User: The target is a bacterial Ada metal-binding domain-containing protein: MKAWTLLGADGQTYPSPVPGLLGGHRKSRIYGRLDCPVALRAIARGGYVKERVFFLDEATARAAGYRPCARCMEEAYREWKVDLPCGGEFIR

The starting nanobody, numbered sequentially along its chain, is: QVQLQESGGGLVQAGGSLRLSCAVSGITSSSYYSYWYRQAPGKQRELVAIISSYGNTNYADSAKGRFTISRDNTKNTVYLQMDNLKPEDTAVYYCNAYYRSTYYWGQGTQVTVSS

Co-folded model of the target and the binder:
């Protein structure tokens, strides 16, 4: 049986029988769609890959303390930004 | 109130097909995640398929290639098309949604696959 390494709500990895739908960046604590153009450009440059994590879904990413990408998940970001942190620089 | 109602379950011979439907009410947008879980007698409930609010899908390995999750936004309904059914697919199937930080569950629909 194939297992996928995902990041859980507690910030620890776990084996999942279902692949993740979302990617995240461990250092910035931002999650987004796997096809996010910002993330894909960063992967192409080579440095981002080391920090990439994967989440089953949005619920898990939010519970793990990640916030939605303002670019590729605009509606989720709008809902989240009611409590916008200082220094958030993603497109509002 | 958000409510999810499954339908389309039943008895089918191995190799057959069923389509499950999950009618979603109380959510006025398409901005929710949808899931199909199943639970066989004596087993833990397992995730079978997921569709994001953006339409991206993933499947458990046991379902990949045989099952397809989809959404019709005009009917606010989520489907699970199940092809090439096997006796091991016998379970209660549950529709589940994640919307605005809350999970919602349906009551389940029985699928029984005879050999």
């Amino acid at each position: 049986m194939k297992a996928w390494t995902l990041l859980g709500a507690d910030g620890q990895t776990y084996p999942s029988p279902v692949p993740g739908l979302l990617g995240g960046h461990r250092k910035s604590r931002i999650y987004g769609r796997l096809d996010c153009p910002v993330a894909l450009r960063a992967i192409a440059r080579g440095g981002y890959v080391k920090e990439r994590v994967f989440f089953l879904d949005e619920a898990t990413a939010r519970a793990a303390g990640y916030r939605p990408c303002a670019r590729c998940m605009e509606e989720a970001y709008r809902e989240w930004k009611v409590d916008l942190p200082c220094g958030g620089e993603f497109i509002r | 109130q958000v409510q999810l109602q499954e339908s389309g379950g039943g008895l089918v011979q191995a190799g057959g097909s069923l389509r499950l439907s999950c009618a979603v009410s109380g959510i006025t947008s398409s901005s929710y995640y949808s899931y199909w879980y199943r639970q066989a007698p004596g087993k833990q409930r397992e995730l079978v398929a997921i569709i994001s609010s953006y339409g991206n899908t993933n499947y458990a390995d046991s379902a990949k290639g045989r099952f397809t999750i989809s959404r019709d936004n005009t009917k606010n309904t989520v489907y699970l098309q199940m092809d090439n059914l096997k006796p091991e697919d016998t379970a209660v199937y549950y529709c589940n949604a994640y919307y605005r930080s809350t999970y919602y569950w349906g009551q389940g629909t029985q699928v029984t696959v005879s050999s």

Expert: The structures and outcomes described here are unverified predictions from a structural model, not measurements.

User: Is the mutant with isoleucine in place of the binder's Ser52 an improvement for binding the target?

Expert: No, it is predicted to be a large step backward. Ser52, in CDR2, only grazes the target's Leu21, and with isoleucine the model finds no reliable binding arrangement. A larger, branched side chain may not fit here, so the serine stays.

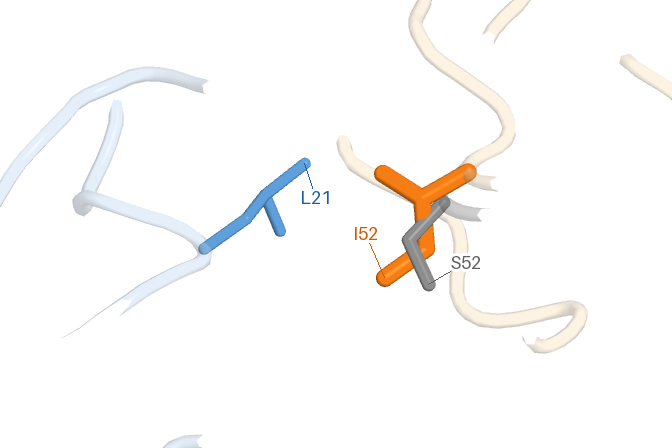
Isoleucine in place of Ser52 near the target's Leu21, with the old side chain gray, the new one orange and target residues blue. Only one of the repeated predictions is pictured each time, with dashes for its possible hydrogen bonds; the text goes by what most predictions agree on, which may be fewer bonds.

User: Is threonine in place of Ser31 deleterious to binding?

Expert: No, it is predicted to be neutral. In CDR1, Ser31 hydrogen-bonds to the target's Glu75, whereas threonine simply rests against it. That bond seems dispensable, or the new contact makes up for it. The starting design remains the best so far.

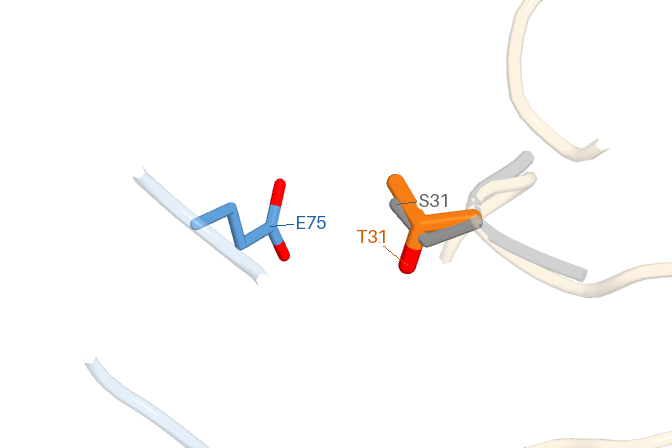
Threonine in place of Ser31, with the target's Glu75.

User: What would you expect asparagine in place of Tyr35, together with arginine in place of Tyr54, to do to binding strength?

Expert: I expect them to weaken it greatly. Tyr35 in CDR1 lies against the target's Asp57 and hydrogen-bonds to it, while Tyr54 in CDR2 meets the target's Arg33 and Met73. The mutant cannot be placed with confidence. Asparagine may be too short to reach Asp57, and arginine may repel Arg33, but the two effects cannot be separated.

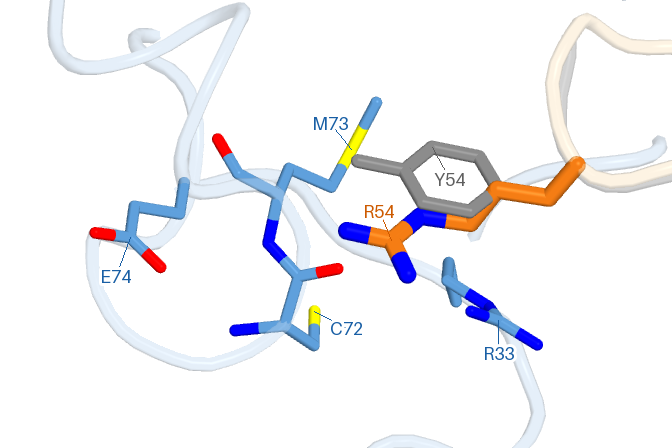
Arginine in place of Tyr54, laid onto the earlier design's pose, with the target's Arg33, Cys72, Met73 and Glu74.

User: How does phenylalanine in place of Tyr59 change affinity?

Expert: It probably leaves it unchanged, according to the model. Either ring at this CDR2 position only brushes the target's Pro17, Val18 and Pro19, so the hydroxyl appears to add little. The mutation is not kept.

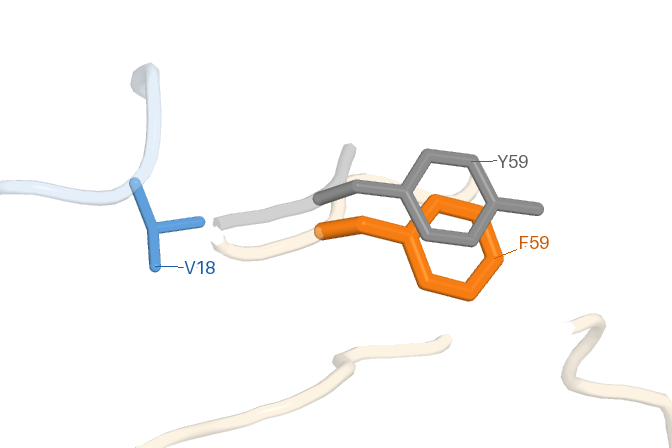
Phenylalanine in place of Tyr59, with the target's Val18.

User: Consider alanine in place of Asn56. Does it raise, lower or preserve binding?

Expert: It raises predicted binding, making this the best design so far. Asn56 in CDR2 skims the target's Leu21 and Arg33; alanine skims only Leu21, and the binder's Tyr54 loses contact with Met73. These contacts do not explain the gain, though a small nonpolar group may sit more easily beside leucine than an amide does.

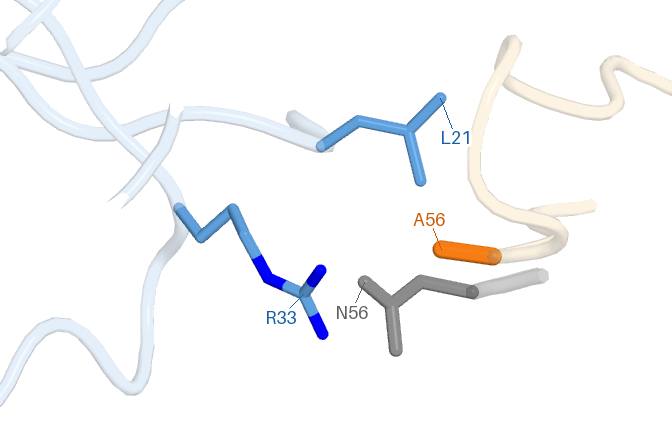
Alanine in place of Asn56, with the target's Leu21 and Arg33.

User: With Ala56 carried forward, is valine in place of Ile50 an improvement?

Expert: No, the prediction is a step backward. Both side chains at this CDR2 position touch the target's Leu21. Valine is a carbon shorter, so it presumably fills the hydrophobic space less completely.

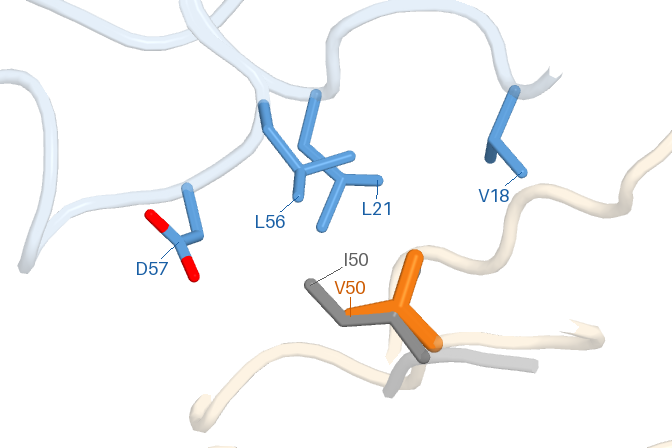
Valine in place of Ile50, with the target's Val18, Leu21, Leu56 and Asp57.

User: Is phenylalanine in place of Ile50, combined with arginine in place of Tyr54, deleterious?

Expert: Yes, severely so in the prediction. In the best design so far, Ile50 rests on the target's Leu21, while Tyr54 hydrogen-bonds to the Leu21 backbone and lies against Leu22 and Arg33. No dependable complex emerges for the mutant. Phenylalanine may crowd Leu21, or arginine may repel Arg33. Arginine at 54 appeared in an earlier large loss too, but again with a partner mutation.

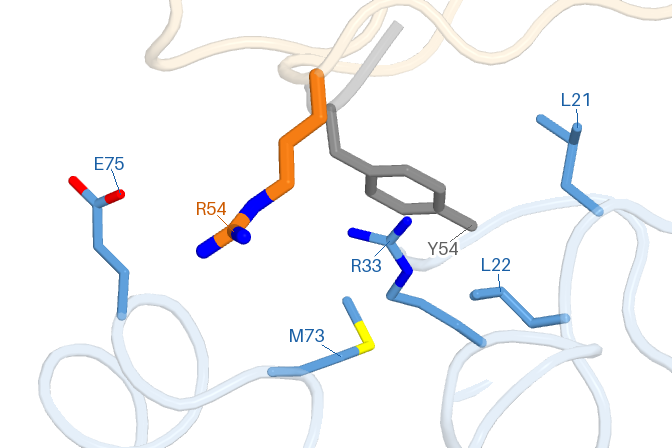
Arginine in place of Tyr54, laid onto the earlier design's pose, with the target's Leu21, Leu22, Arg33, Met73 and Glu75.

User: What would you expect from proline in place of Ser52 plus valine in place of Tyr59?

Expert: I expect much weaker binding. The original residues touch the target only lightly, Ser52 at Leu21 and Tyr59 at Pro17 through Pro19, yet the mutant's placement becomes uncertain. Together with the isoleucine result, this suggests that CDR2 needs serine's small size or hydroxyl at 52, although valine could share the blame.

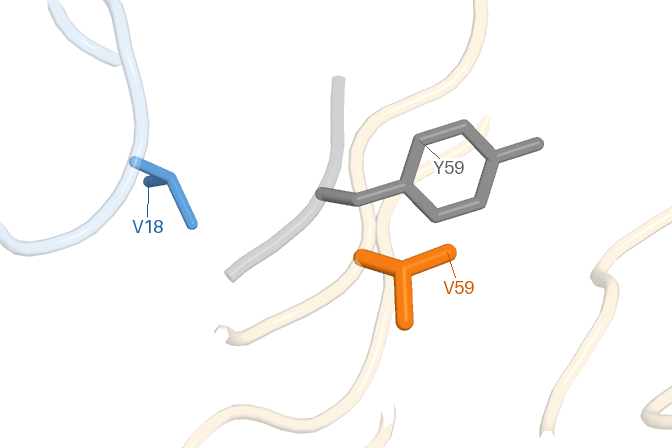
Valine in place of Tyr59, with the target's Val18.

User: How does isoleucine in place of Tyr33 change affinity?

Expert: It lowers the predicted affinity. The Tyr33 ring in CDR1 spans the target's Leu21, Asp57 and Glu58, while isoleucine reaches only Glu58. The binder's Asp61 gains a hydrogen bond to the backbone of the target's Lys2, but that apparently cannot offset the lost coverage.

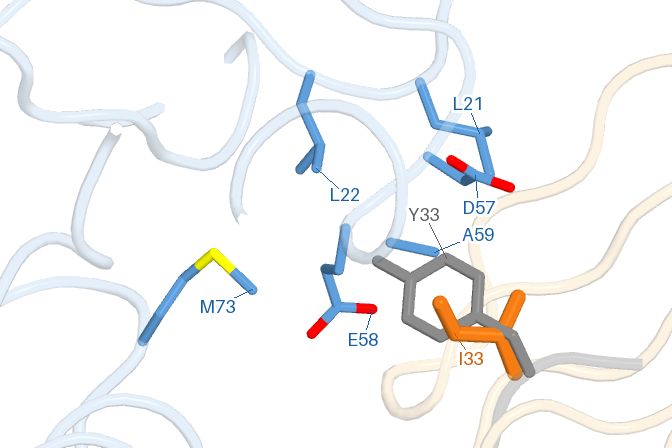
Isoleucine in place of Tyr33, with the target's Leu21, Leu22, Asp57, Glu58, Ala59 and Met73.

User: Consider leucine in place of Asn58. Does it raise, lower or preserve binding?

Expert: It lowers binding in the model. Asn58 in CDR2 hydrogen-bonds to the backbone of the target's Pro19 and Gly20 and touches Leu21. Leucine lies along Val18 through Leu21 but cannot make those bonds. The binder's Ile50 gains contact with the target's Leu56, while its Tyr33 loses Leu21 and its Leu47 loses Val18 and Leu56. This exposed backbone seems to need a polar partner.

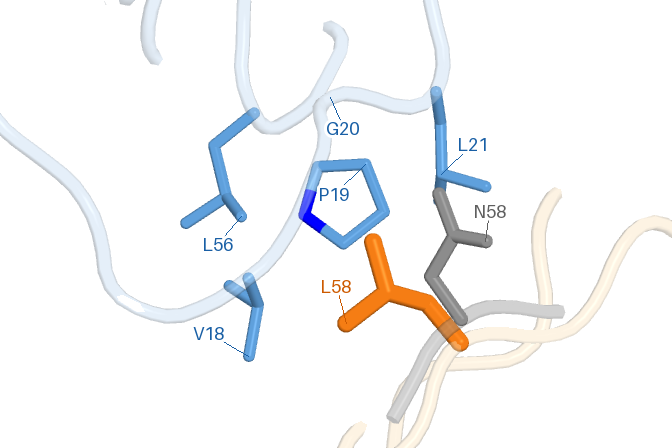
Leucine in place of Asn58, with the target's Val18, Pro19, Gly20, Leu21 and Leu56.

User: Is asparagine in place of Tyr33 an improvement on the best design so far?

Expert: No, it is a predicted step backward. Asparagine gives up the ring's contacts with the target's Leu21 and Asp57 and hardly reaches Glu58, although the binder's Ile50 picks up Leu56. A polar and a nonpolar replacement both fall short, which points to side-chain size or ring shape as what matters.

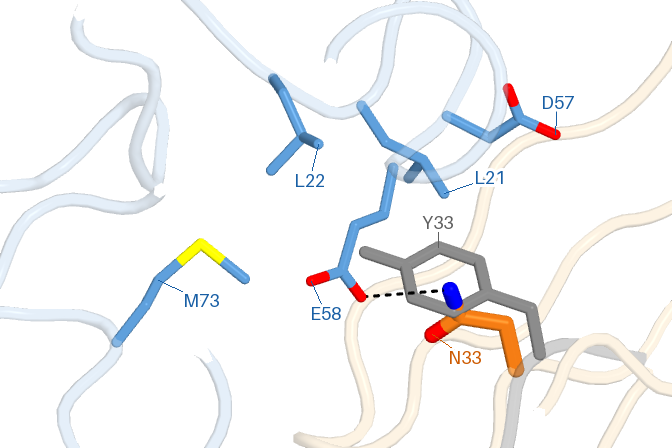
Asparagine in place of Tyr33, with the target's Leu21, Leu22, Asp57, Glu58 and Met73.

User: Is tryptophan in place of Tyr33 deleterious to binding?

Expert: No, it is predicted to be advantageous, and this mutant becomes the best design so far. Tryptophan keeps the contacts with the target's Leu21, Asp57 and Glu58, extends to Leu22 and hydrogen-bonds to Glu58. The binder's Tyr54 also regains Met73. The broader ring seems well suited to a spot where leucines adjoin acidic residues, offering both nonpolar surface and a hydrogen-bond donor.

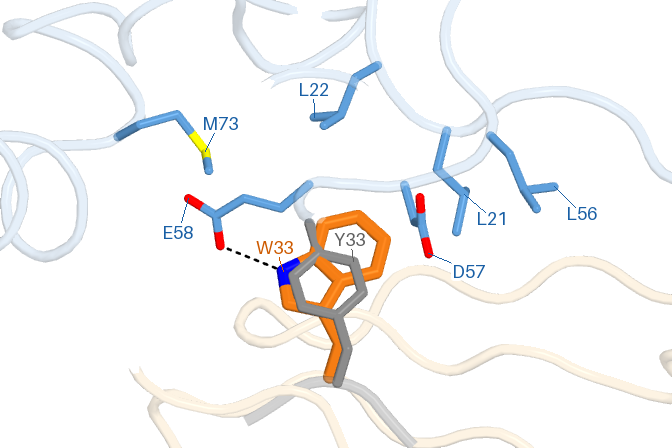
Tryptophan in place of Tyr33, with the target's Leu21, Leu22, Leu56, Asp57, Glu58 and Met73.

User: What would you expect serine in place of Tyr59, with phenylalanine in place of Tyr103, to do to binding?

Expert: I expect them to strengthen it, and both join Trp33 and Ala56 in the best design so far. Like the tyrosine, Ser59 only grazes the target around Val18 and Pro19, and Phe103 in CDR3 keeps the ring's contact with the target's Ala59. What is new is a backbone-to-backbone hydrogen bond between the binder's Asp61 and the target's Pro17. A smaller residue at 59 might let these stretches settle together, but neither mutation can be credited alone.

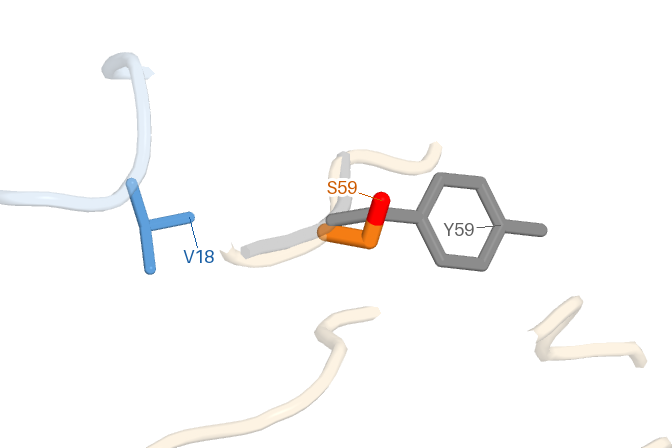
Serine in place of Tyr59, with the target's Val18.

User: How do phenylalanine in place of Tyr35 and leucine in place of Phe103 together change affinity?

Expert: They sharply lower the predicted affinity. Phenylalanine lacks the hydroxyl that Tyr35 offers the target's Asp57, leucine removes the ring against the target's Ala59, and the model no longer settles on a binding mode. Both mutants without Tyr35 fare very poorly, suggesting that its hydrogen bond matters, though each carries another mutation.

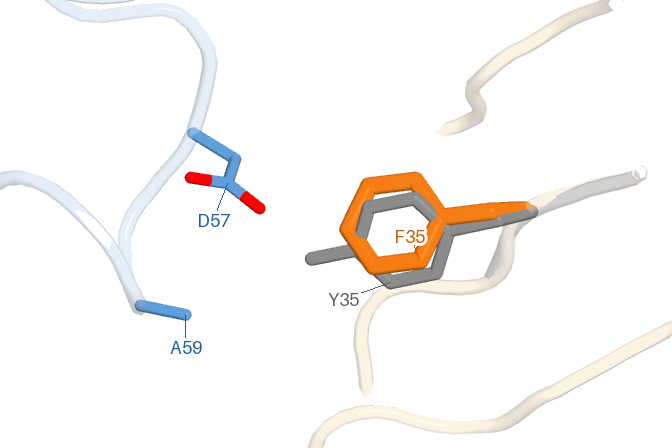
Phenylalanine in place of Tyr35, laid onto the earlier design's pose, with the target's Asp57 and Ala59.

User: Consider phenylalanine in place of Tyr54. Does it raise, lower or preserve binding?

Expert: It preserves predicted binding. The hydrogen bond to the backbone of the target's Leu21 disappears, but the ring still lies against Leu22, Arg33 and Met73. The ring therefore seems to do most of the work. With no gain, the tyrosine stays.

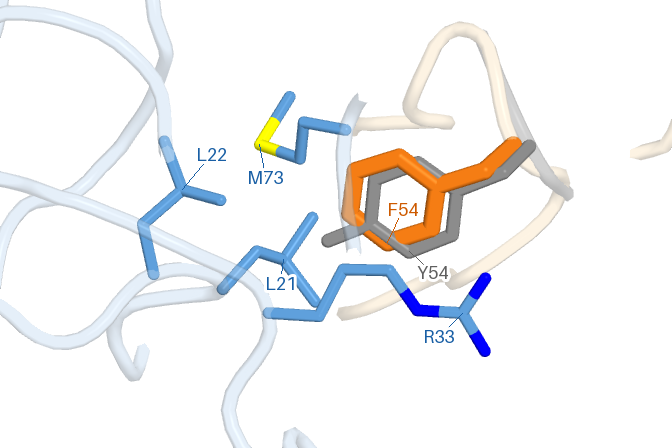
Phenylalanine in place of Tyr54, with the target's Leu21, Leu22, Arg33 and Met73.

User: Is arginine in place of Tyr99 an improvement?

Expert: No, it is predicted to be on par, and it is not kept. Tyr99 in CDR3 hardly touches the target's Glu79, whereas arginine forms a salt bridge with it, and the binder's Arg100 gains one with the target's Asp83. These charge pairs may gain little over remaining in water.

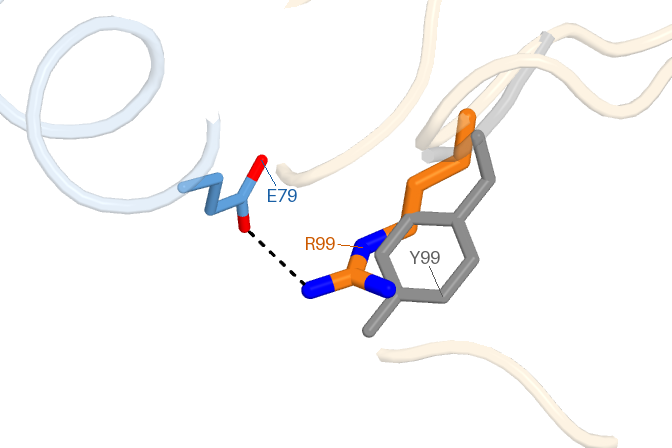
Arginine in place of Tyr99, with the target's Glu79.

User: Is alanine in place of Ser34, together with phenylalanine in place of Tyr54, deleterious?

Expert: No, the pair is neutral in the prediction and is not carried forward. Neither serine nor alanine at 34, in CDR1, makes lasting contact with the target. Phe54 again loses the bond to Leu21 while keeping Leu22, Arg33 and Met73. Since it is neutral alone, the alanine appears to matter little.

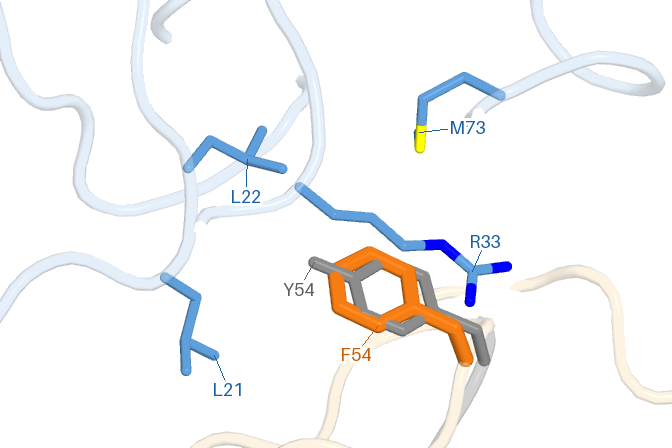
Phenylalanine in place of Tyr54, with the target's Leu21, Leu22, Arg33 and Met73.

User: Which design is best overall?

Expert: The one with Trp33, Ala56, Ser59 and Phe103. It has a confidently modelled interface and is predicted to bind far better than the starting nanobody. Its sequence is: QVQLQESGGGLVQAGGSLRLSCAVSGITSSSYWSYWYRQAPGKQRELVAIISSYGATNSADSAKGRFTISRDNTKNTVYLQMDNLKPEDTAVYYCNAYYRSTFYWGQGTQVTVSS

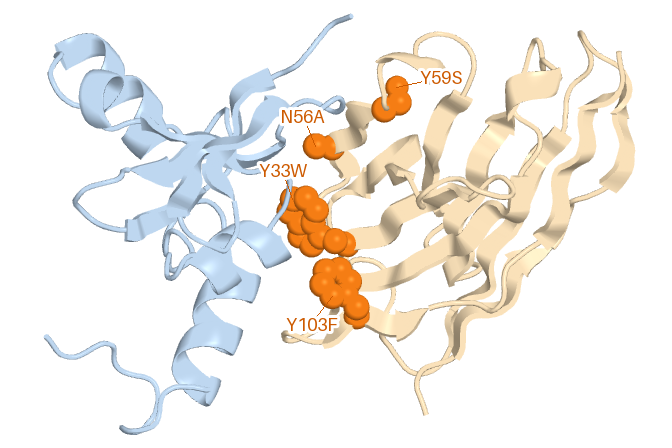
The whole final complex, with the target pale blue, the binder pale orange and side chains that differ from the start as orange spheres.

User: What does this target want from a binder?

Expert: The predictions favor close coverage of the target's Leu21 and Leu22, with hydrogen bonds to the acidic residues and exposed backbone nearby. On the binder, that means a large aromatic at 33, best of all tryptophan, to bridge those leucines and Asp57 and Glu58. It also means tyrosine at 35 for Asp57, isoleucine at 50 against Leu21 and Leu56, and asparagine at 58 for the backbone of Pro19 and Gly20. Either tyrosine or phenylalanine serves at 54, against Leu22, Arg33 and Met73.

Around that core, the binder's Leu47 covers Val18 and Leu56, its Tyr98 and Phe103 rest on Ala59, and its Arg100 pairs with Glu79. Small residues are favored at 52 and 56, and serine at 59 does well alongside Phe103.

The predictions argue against shrinking 33 or 50, putting isoleucine at 52, or trading the amide at 58 for leucine. Replacing Tyr35, arginine at 54, phenylalanine at 50, proline at 52, valine at 59 and leucine at 103 are all suspect, though each appears only in a double mutant. Extra salt bridges from CDR3 bring no predicted gain.